# Fitting a nanobody to an HMA domain protein

A glutamate sits on a strand of the target, the lone acidic residue in a site of basic, small polar and hydrophobic side chains. The target is an HMA domain-containing protein from Candidatus Marsarchaeota, and the binder is a nanobody that meets it with the loops CDR1, CDR2 and CDR3.

Target sequence: MSPYYVGDLEMSVNKKVAIIKVRGMHCEGCAKSIENALRLLDGVSSASVEFNKRRAIVEYNPEITDVDKLRQAITDAGYDA

Starting nanobody: EVQLVESGGGLVQAGGSLRLFCAASGFTDDIVQGAWLRQAPGKRREWVAYINILGSIDYADSVRDRFTISRDNAKNTVSLQMNSLKPEDTAIYFCAAGDPGYSGPYNDEDFYQHWGQGTQVTVSS

Co-folded model of the target and the binder:
Amino acid sequence: MSPYYVGDLEMSVNKKVAIIKVRGMHCEGCAKSIENALRLLDGVSSASVEFNKRRAIVEYNPEITDVDKLRQAITDAGYDA
Amino acid sequence: EVQLVESGGGLVQAGGSLRLFCAASGFTDDIVQGAWLRQAPGKRREWVAYINILGSIDYADSVRDRFTISRDNAKNTVSLQMNSLKPEDTAIYFCAAGDPGYSGPYNDEDFYQHWGQGTQVTVSS
């Protein structure tokens, strides 16, 4: 039996997308550094940091992580979130 | 005001193709989570395809090999390429969008907060 009948789709469909404002980025390399830091977090399946729009977009599993942990990863990388 | 507008519907012979487009009219923000749903005559509305701004994609099993959802970030549009159309694909097709931060099953219509008025697709045998 699939792990979760609705949950097969829920395991693949149970996700959240957050948009986080990021300050202190001065170049594209900054954006890539933040992307890499976010992608290393448990529960993050995808991340994109848009230098020109000063934001991070993160796809994550809300059962594993949350926006506070995402902000902390950005802060730990040396940027204000 | 947030308004989704579908286009590209029409009449096509079985085996044919159509491409549907969905644009945000009056949107100031990007479509973060987009989807197509459809309602055939006498049936409940069903989810067809999902795409988000990060490029994550999923399809209903009934269309998986025939339909392709895509997005154009520059135009803030979502498209649905429909190939190998069958008469059972006849339906009103709705574009839908979900707000950022909303979680839950994206194959459920209650996931989406913004809806277009729909575009008719009719597949003749």

All structures and outcomes here are computed predictions, untested by experiment. Numbering is sequential along each chain, not by an antibody scheme. Residues are the binder's unless marked as the target's. Each step mutates the reference, the best design so far, which changes only when outperformed.

## CDR2 and CDR3 across the site

Q: Step 1 puts tryptophan in place of Asn52, which hydrogen-bonds to target Glu59, and valine in place of Ile53, which rests against target Ile57. What happens?

A: Predicted binding is far weaker, and no reliable pose emerges. Tryptophan may be too bulky for this polar spot, though the shorter valine could also contribute.

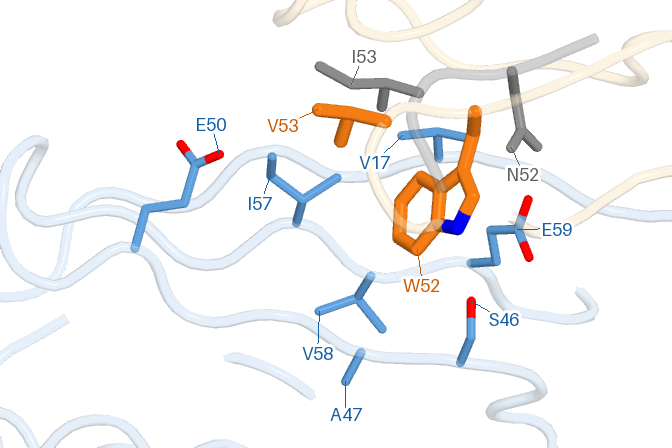
Trp52 and Val53 near target Ile57 and Glu59, with old side chains gray, new ones orange and target residues blue. Here and below, any dashes link polar atoms that lie close in one sampled model; a bond that most other predictions lack is treated as absent in the text.

Q: Step 2 puts arginine in place of Gly101 and glutamine in place of Tyr106. The glycine's backbone bonds to target Lys16 and Val17, while the tyrosine contacts target Ser12, Val13 and Lys15. How does the design fare?

A: It underperforms in silico and cannot be placed with confidence. Losing the aromatic ring is a plausible cause, but neither mutation is isolated.

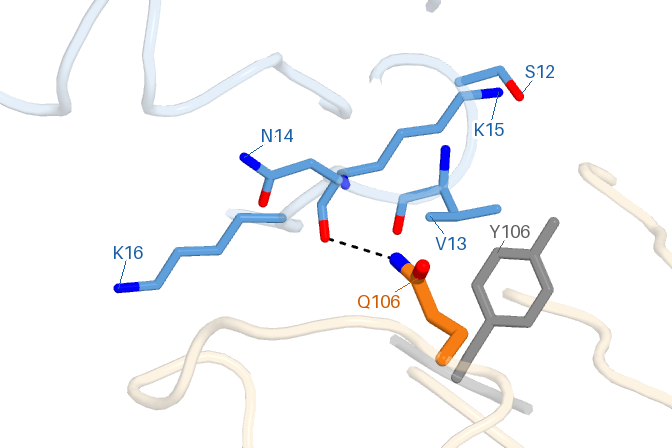
Glutamine in place of Tyr106, near target Ser12, Val13 and Lys15.

Q: Step 3 puts arginine in place of Ser56, hydrogen-bonded to target Lys15 and Glu59, and tryptophan in place of Gly101, beside target Lys16 and Val17. What follows?

A: The pair is predicted to destabilize the complex greatly. The pose is uncertain, and either large side chain might crowd a close approach.

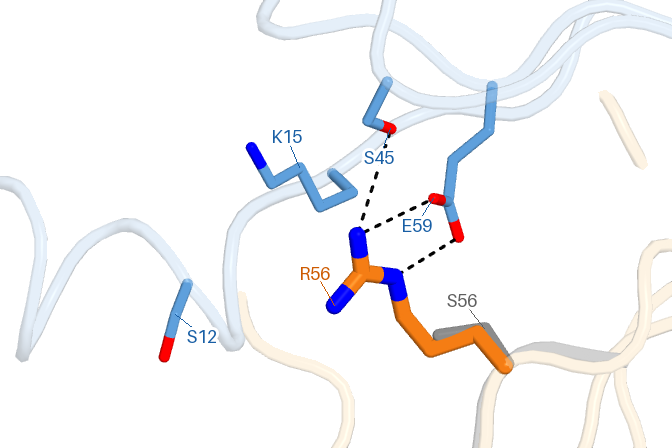
Arginine in place of Ser56, near target Lys15 and Glu59.

Q: Step 4 puts threonine in place of Ser56, the partner of target Lys15 and Glu59, and glycine in place of Tyr102, which grazes target Lys16. What is the effect?

A: Predicted binding is stronger, and this becomes the reference. Thr56 bonds only to target Glu59, Gly102 takes over Gly101's backbone bond to target Lys16, and Ser103 loosens from that lysine. Glycine may let CDR3 settle, or threonine may steady CDR2.

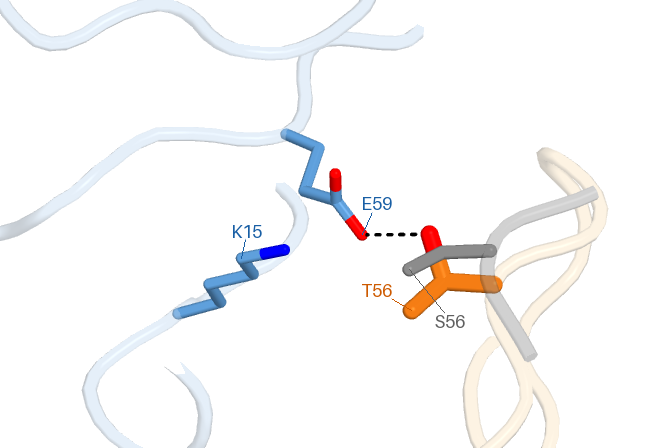
Threonine in place of Ser56, near target Lys15 and Glu59.

Q: Step 5 puts tyrosine in place of Leu54, which lies against target Ser46, Ile57, Val58 and Glu59, and aspartate in place of Ser103, which skims target Lys16. Better or poorer?

A: This is a poorer predicted binder. In a different pose, Tyr54 only brushes target Arg55, while Asp103 contacts target Ile20 and Lys21 and forms a salt bridge with target Arg71. These gains apparently cannot replace leucine's fit.

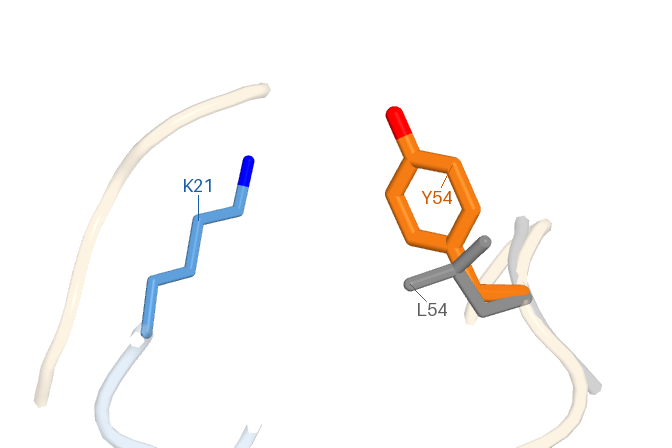
Tyrosine in place of Leu54, with the old binder laid onto the new pose and target Lys21 drawn.

Q: Step 6 puts glycine in place of Pro100, which touches target Ile19, and asparagine in place of Tyr106, which holds target Ser12 and Val13. How does it compare?

A: It underperforms in silico. The pose shifts, Gly100 merely grazes target Val17, Asn106 finds no lasting partner, and Pro105 and Asn107 leave target Val13. One or both lost rings probably help seat CDR3.

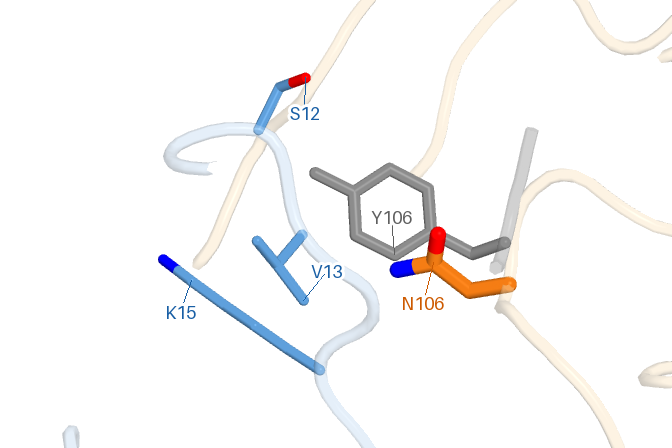
Asparagine in place of Tyr106, near target Ser12, Val13 and Lys15.

## Around the target's basic side chains

Q: Step 7 puts asparagine in place of Asp30, salt-bridged to target Lys53 and Arg55, and glutamine in place of Gly101, whose backbone pairs with that of target Val17. What results?

A: The design outperforms in silico and becomes the reference. Asn30 has no stable contact and Gln101 only skims target Lys16, while Gln33 gains a hydrogen bond to the backbone of target Val17. With so much lost, the contacts do not readily explain the gain.

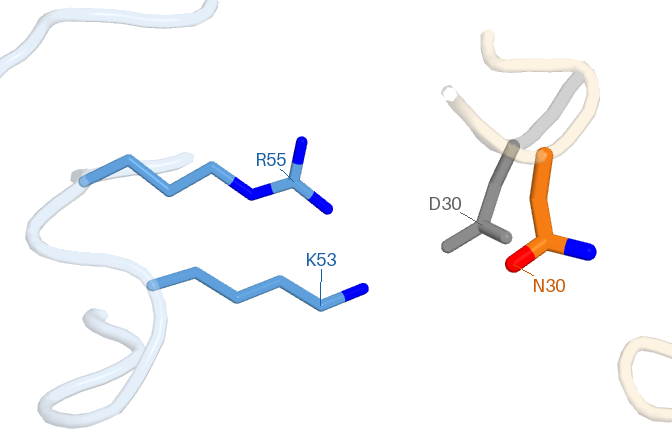
Asparagine in place of Asp30, near target Lys53 and Arg55.

Q: Step 8 puts valine in place of Tyr59, which has no lasting target contact, and leucine in place of Phe111, which leans on target Lys16. What changes?

A: Predicted binding is weaker. Neither new residue holds the target, and Gln33 and Pro100 lose hydrogen bonds, despite gains elsewhere. Phenylalanine's broad face may suit the lysine's hydrocarbon stem better.

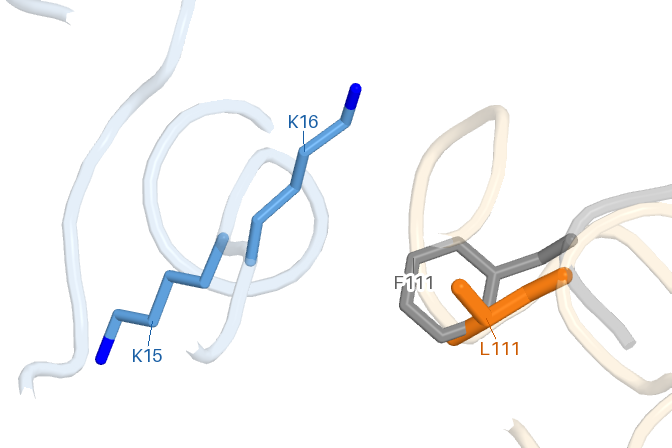
Leucine in place of Phe111, near target Lys15 and Lys16.

## CDR2 and the strand bearing target Glu59

Q: Step 9 puts arginine in place of Asn52, which meets target Val17 and Glu59, and tyrosine in place of Asp58, which brushes target Val13. What is predicted?

A: It is a far poorer predicted binder, with no dependable pose. Arginine could complement the glutamate's charge but may be too long to fit.

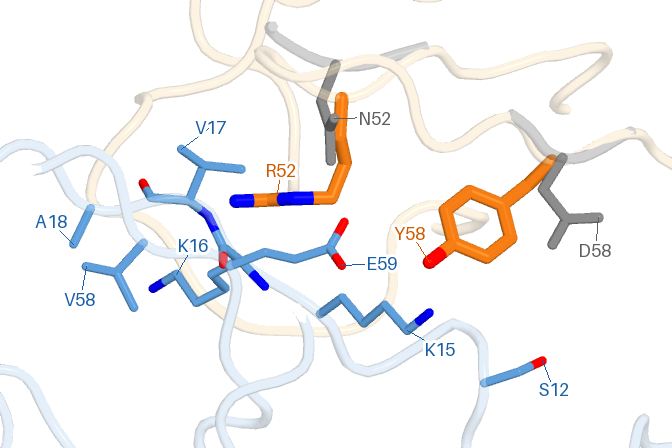
Arg52 and Tyr58 laid onto the earlier pose, near target Lys15, Val17 and Glu59.

Q: Step 10 puts tyrosine in place of Leu54, set against target Ser46 and Ile57 through Glu59, and arginine in place of Thr56, bonded to target Glu59. How does it fare?

A: It underperforms greatly in silico, and its placement is unresolved. Both mutations appeared in earlier losses, suggesting limited room here.

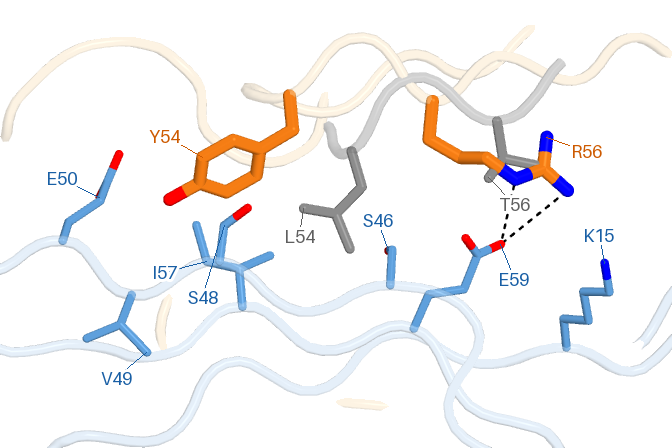
Tyr54 and Arg56 near target Ser46, Ile57 and Glu59.

Q: Step 11 puts histidine in place of Ile53, which touches target Ile57, and threonine in place of Asp58, at the edge of target Val13. What happens?

A: Predicted binding is much weaker, without a trustworthy pose. Polar histidine plausibly spoils the hydrophobic match between the isoleucines, though Asp58 may matter too.

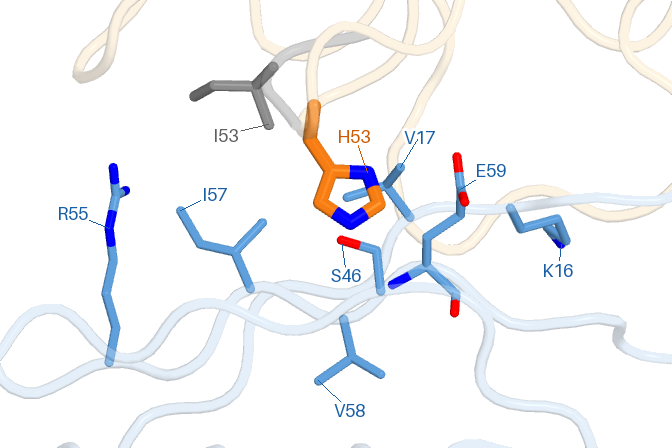
Histidine in place of Ile53, laid onto the earlier pose near target Ile57.

## CDR3, its neighbouring loops and the helix at target Val13

Q: Step 12 puts tryptophan in place of Tyr106, which bonds to the backbone of target Ser12 and covers target Val13 and Lys15, and leucine in place of Phe111, beside target Lys16. What follows?

A: The pair is predicted to destabilize the complex. Trp106 keeps target Val13 and Lys15 but loses the serine bond, and Leu111 disengages. Pro100 and Gly102 lose their bonds to target Lys16. Leu111, shared with step 8, might account for the loss.

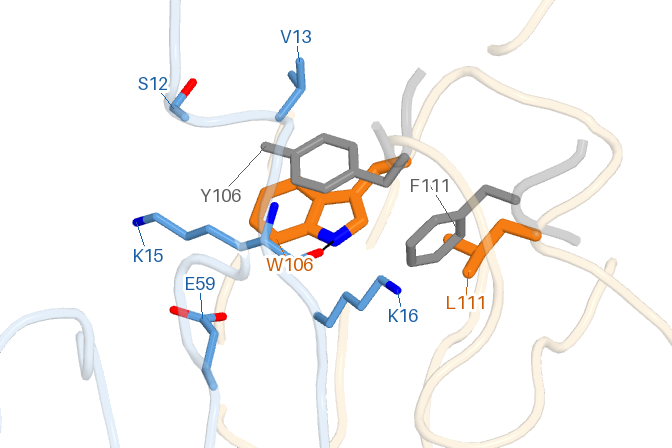
Trp106 and Leu111 near target Ser12, Val13, Lys15 and Lys16.

Q: Step 13 puts glycine in place of CDR1's Asp29, salt-bridged to target Arg55, and leucine in place of Asn107, which touches target Val13. What is the effect?

A: This is a much poorer predicted binder, and its pose is unsettled. Lost charge pairing, a floppier CDR1 or a disturbed CDR3 could each contribute.

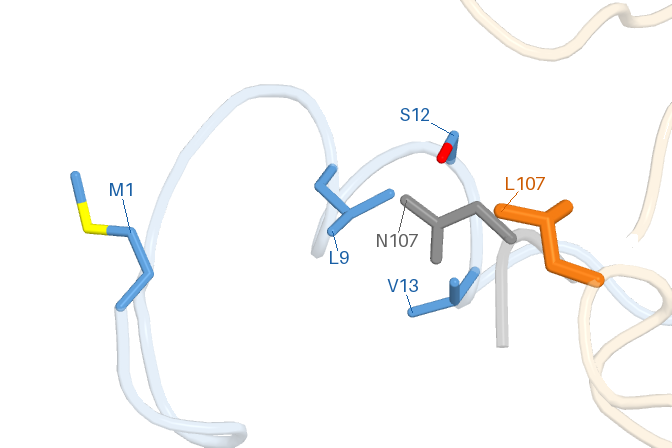
Leucine in place of Asn107, near target Ser12 and Val13.

Q: Step 14 puts methionine in place of Gln33, bonded to target Val17, and valine in place of Tyr106, which spans target Ser12, Val13 and Lys15. How does it compare?

A: Predicted binding is far weaker. Met33 touches target Lys16 and Val17 without the hydrogen bond, and Val106 retains only target Val13. The pose shifts and new contacts form, but Ile53 and Leu54 lose packing, suggesting that the disturbance reaches CDR2.

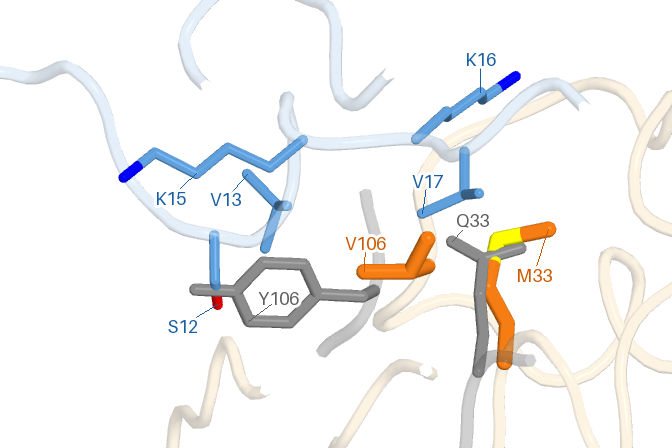
Val106 and Met33 near target Val13, Lys16 and Val17.

Q: Step 15 puts glycine in place of Leu54, lodged against target Ser46 and Ile57 through Glu59, and leucine in place of Pro105, against target Val13. What results?

A: The design underperforms heavily in silico, with no convincing pose. Glycine offers no side chain to bury, and removing proline may loosen CDR3.

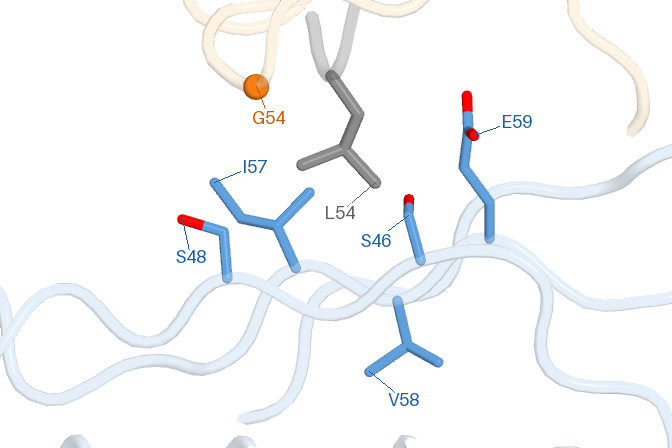
Glycine in place of Leu54, near target Ser46, Ile57 and Glu59.

Q: Step 16 puts aspartate in place of Asn52, which meets target Val17 and Glu59, and tryptophan in place of Tyr106, over target Ser12, Val13 and Lys15. Stronger or weaker?

A: Predicted binding is far weaker, and the pose is uncertain. Trp106 kept most contacts in step 12, so repulsion between Asp52 and target Glu59 is a reasonable suspect.

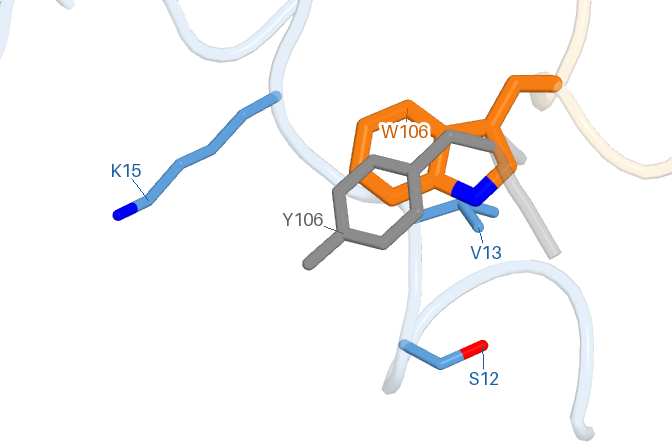
Tryptophan in place of Tyr106, near target Ser12, Val13 and Lys15.

## Polar contacts of CDR1 and CDR2

Q: Step 17 puts serine in place of Thr56, bonded to target Glu59, and serine in place of Phe111, against target Lys16. What happens?

A: It is a poorer predicted binder. Ser56 keeps its bond, but Ser111 disengages, and Pro100 and Gly102 lose their bonds to target Lys16. Every Phe111 replacement accompanies a loss, which suggests that the ring matters.

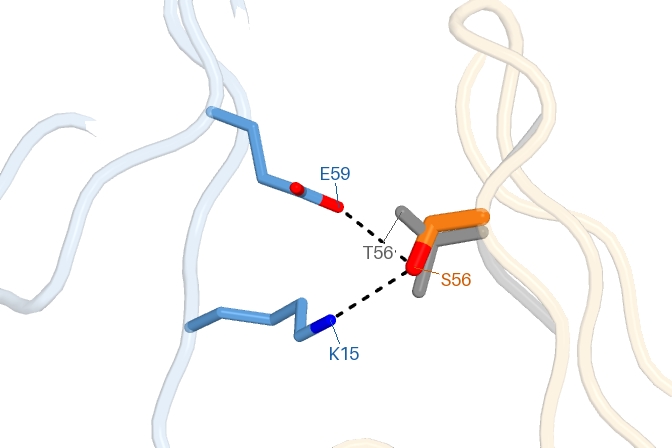
Serine in place of Thr56, near target Lys15 and Glu59.

Q: Step 18 puts glutamate in place of Asn30, which lacks a stable partner, and glutamate in place of Gln33, bonded to the backbone of target Val17. What is predicted?

A: The pair is predicted to stabilize the complex and joins the reference. Glu30 forms salt bridges with target Lys53 and Arg55, as Asp29 releases that arginine. Glu33 keeps the hydrogen bond and adds contact with target Lys16, which now bonds to the backbone of Asp99 instead of Pro100. Both acids plausibly suit these basic surroundings.

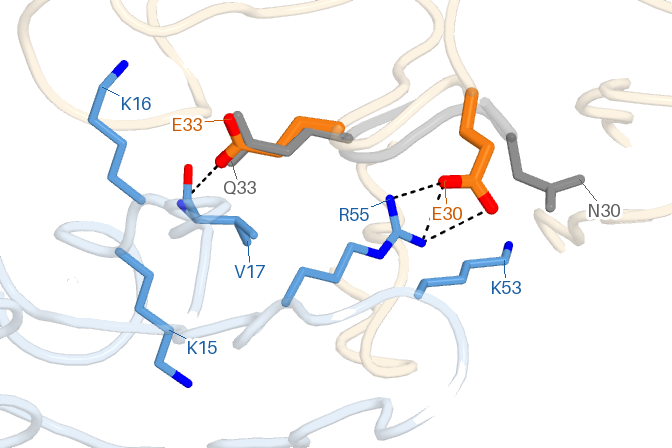
Glu30 and Glu33 near target Lys16, Val17, Lys53 and Arg55.

Q: Step 19 puts arginine in place of Asn52 and asparagine in place of Thr56, changing residues that both hydrogen-bond to target Glu59. How does it fare?

A: It underperforms by a wide margin in silico and has no reliable pose. As in step 9, arginine may not fit, though Asn56 could share the blame.

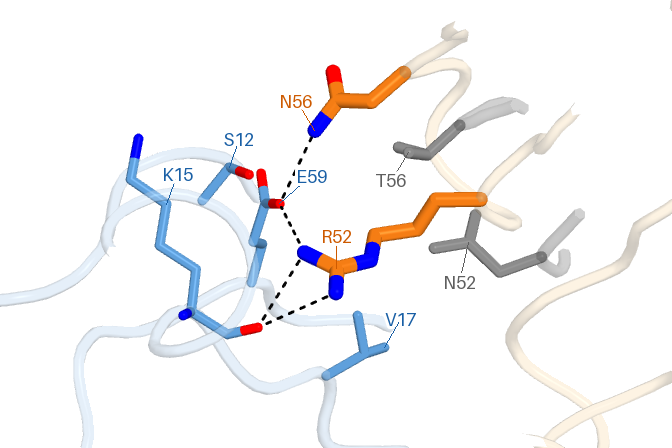
Arg52 and Asn56 near target Lys15, Val17 and Glu59.

## The whole interface

The best design comes from step 18 and is a far better predicted binder than the start. It carries Glu30, Glu33, Thr56, Gln101 and Gly102.

Final nanobody: EVQLVESGGGLVQAGGSLRLFCAASGFTDEIVEGAWLRQAPGKRREWVAYINILGTIDYADSVRDRFTISRDNAKNTVSLQMNSLKPEDTAIYFCAAGDPQGSGPYNDEDFYQHWGQGTQVTVSS

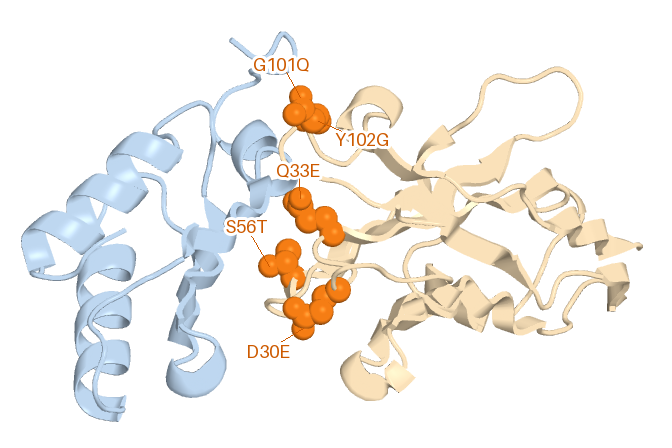
The final complex, with the target pale blue, the binder pale orange and side chains that differ from the start as orange spheres.

Because mutations come in pairs, preferences at single positions remain inferences. In CDR2, the predictions favor compact, neutral hydrogen-bonding residues, Asn52 and Thr56, facing target Glu59, with aliphatic Ile53 and Leu54 around target Ile57. In CDR1, they favor Glu30 near target Lys53 and Arg55, and a side chain at 33 that can bond to the backbone of target Val17.

In CDR3, they favor Tyr106, flanked by Pro105 and Asn107, over target Val13, with flexible Gly102 and aromatic Phe111 beside target Lys16. They argue against bulky or charged residues at binder positions 52 and 56, against giving up the aliphatic side chains at 53 and 54, and against removing the rings at 106 and 111.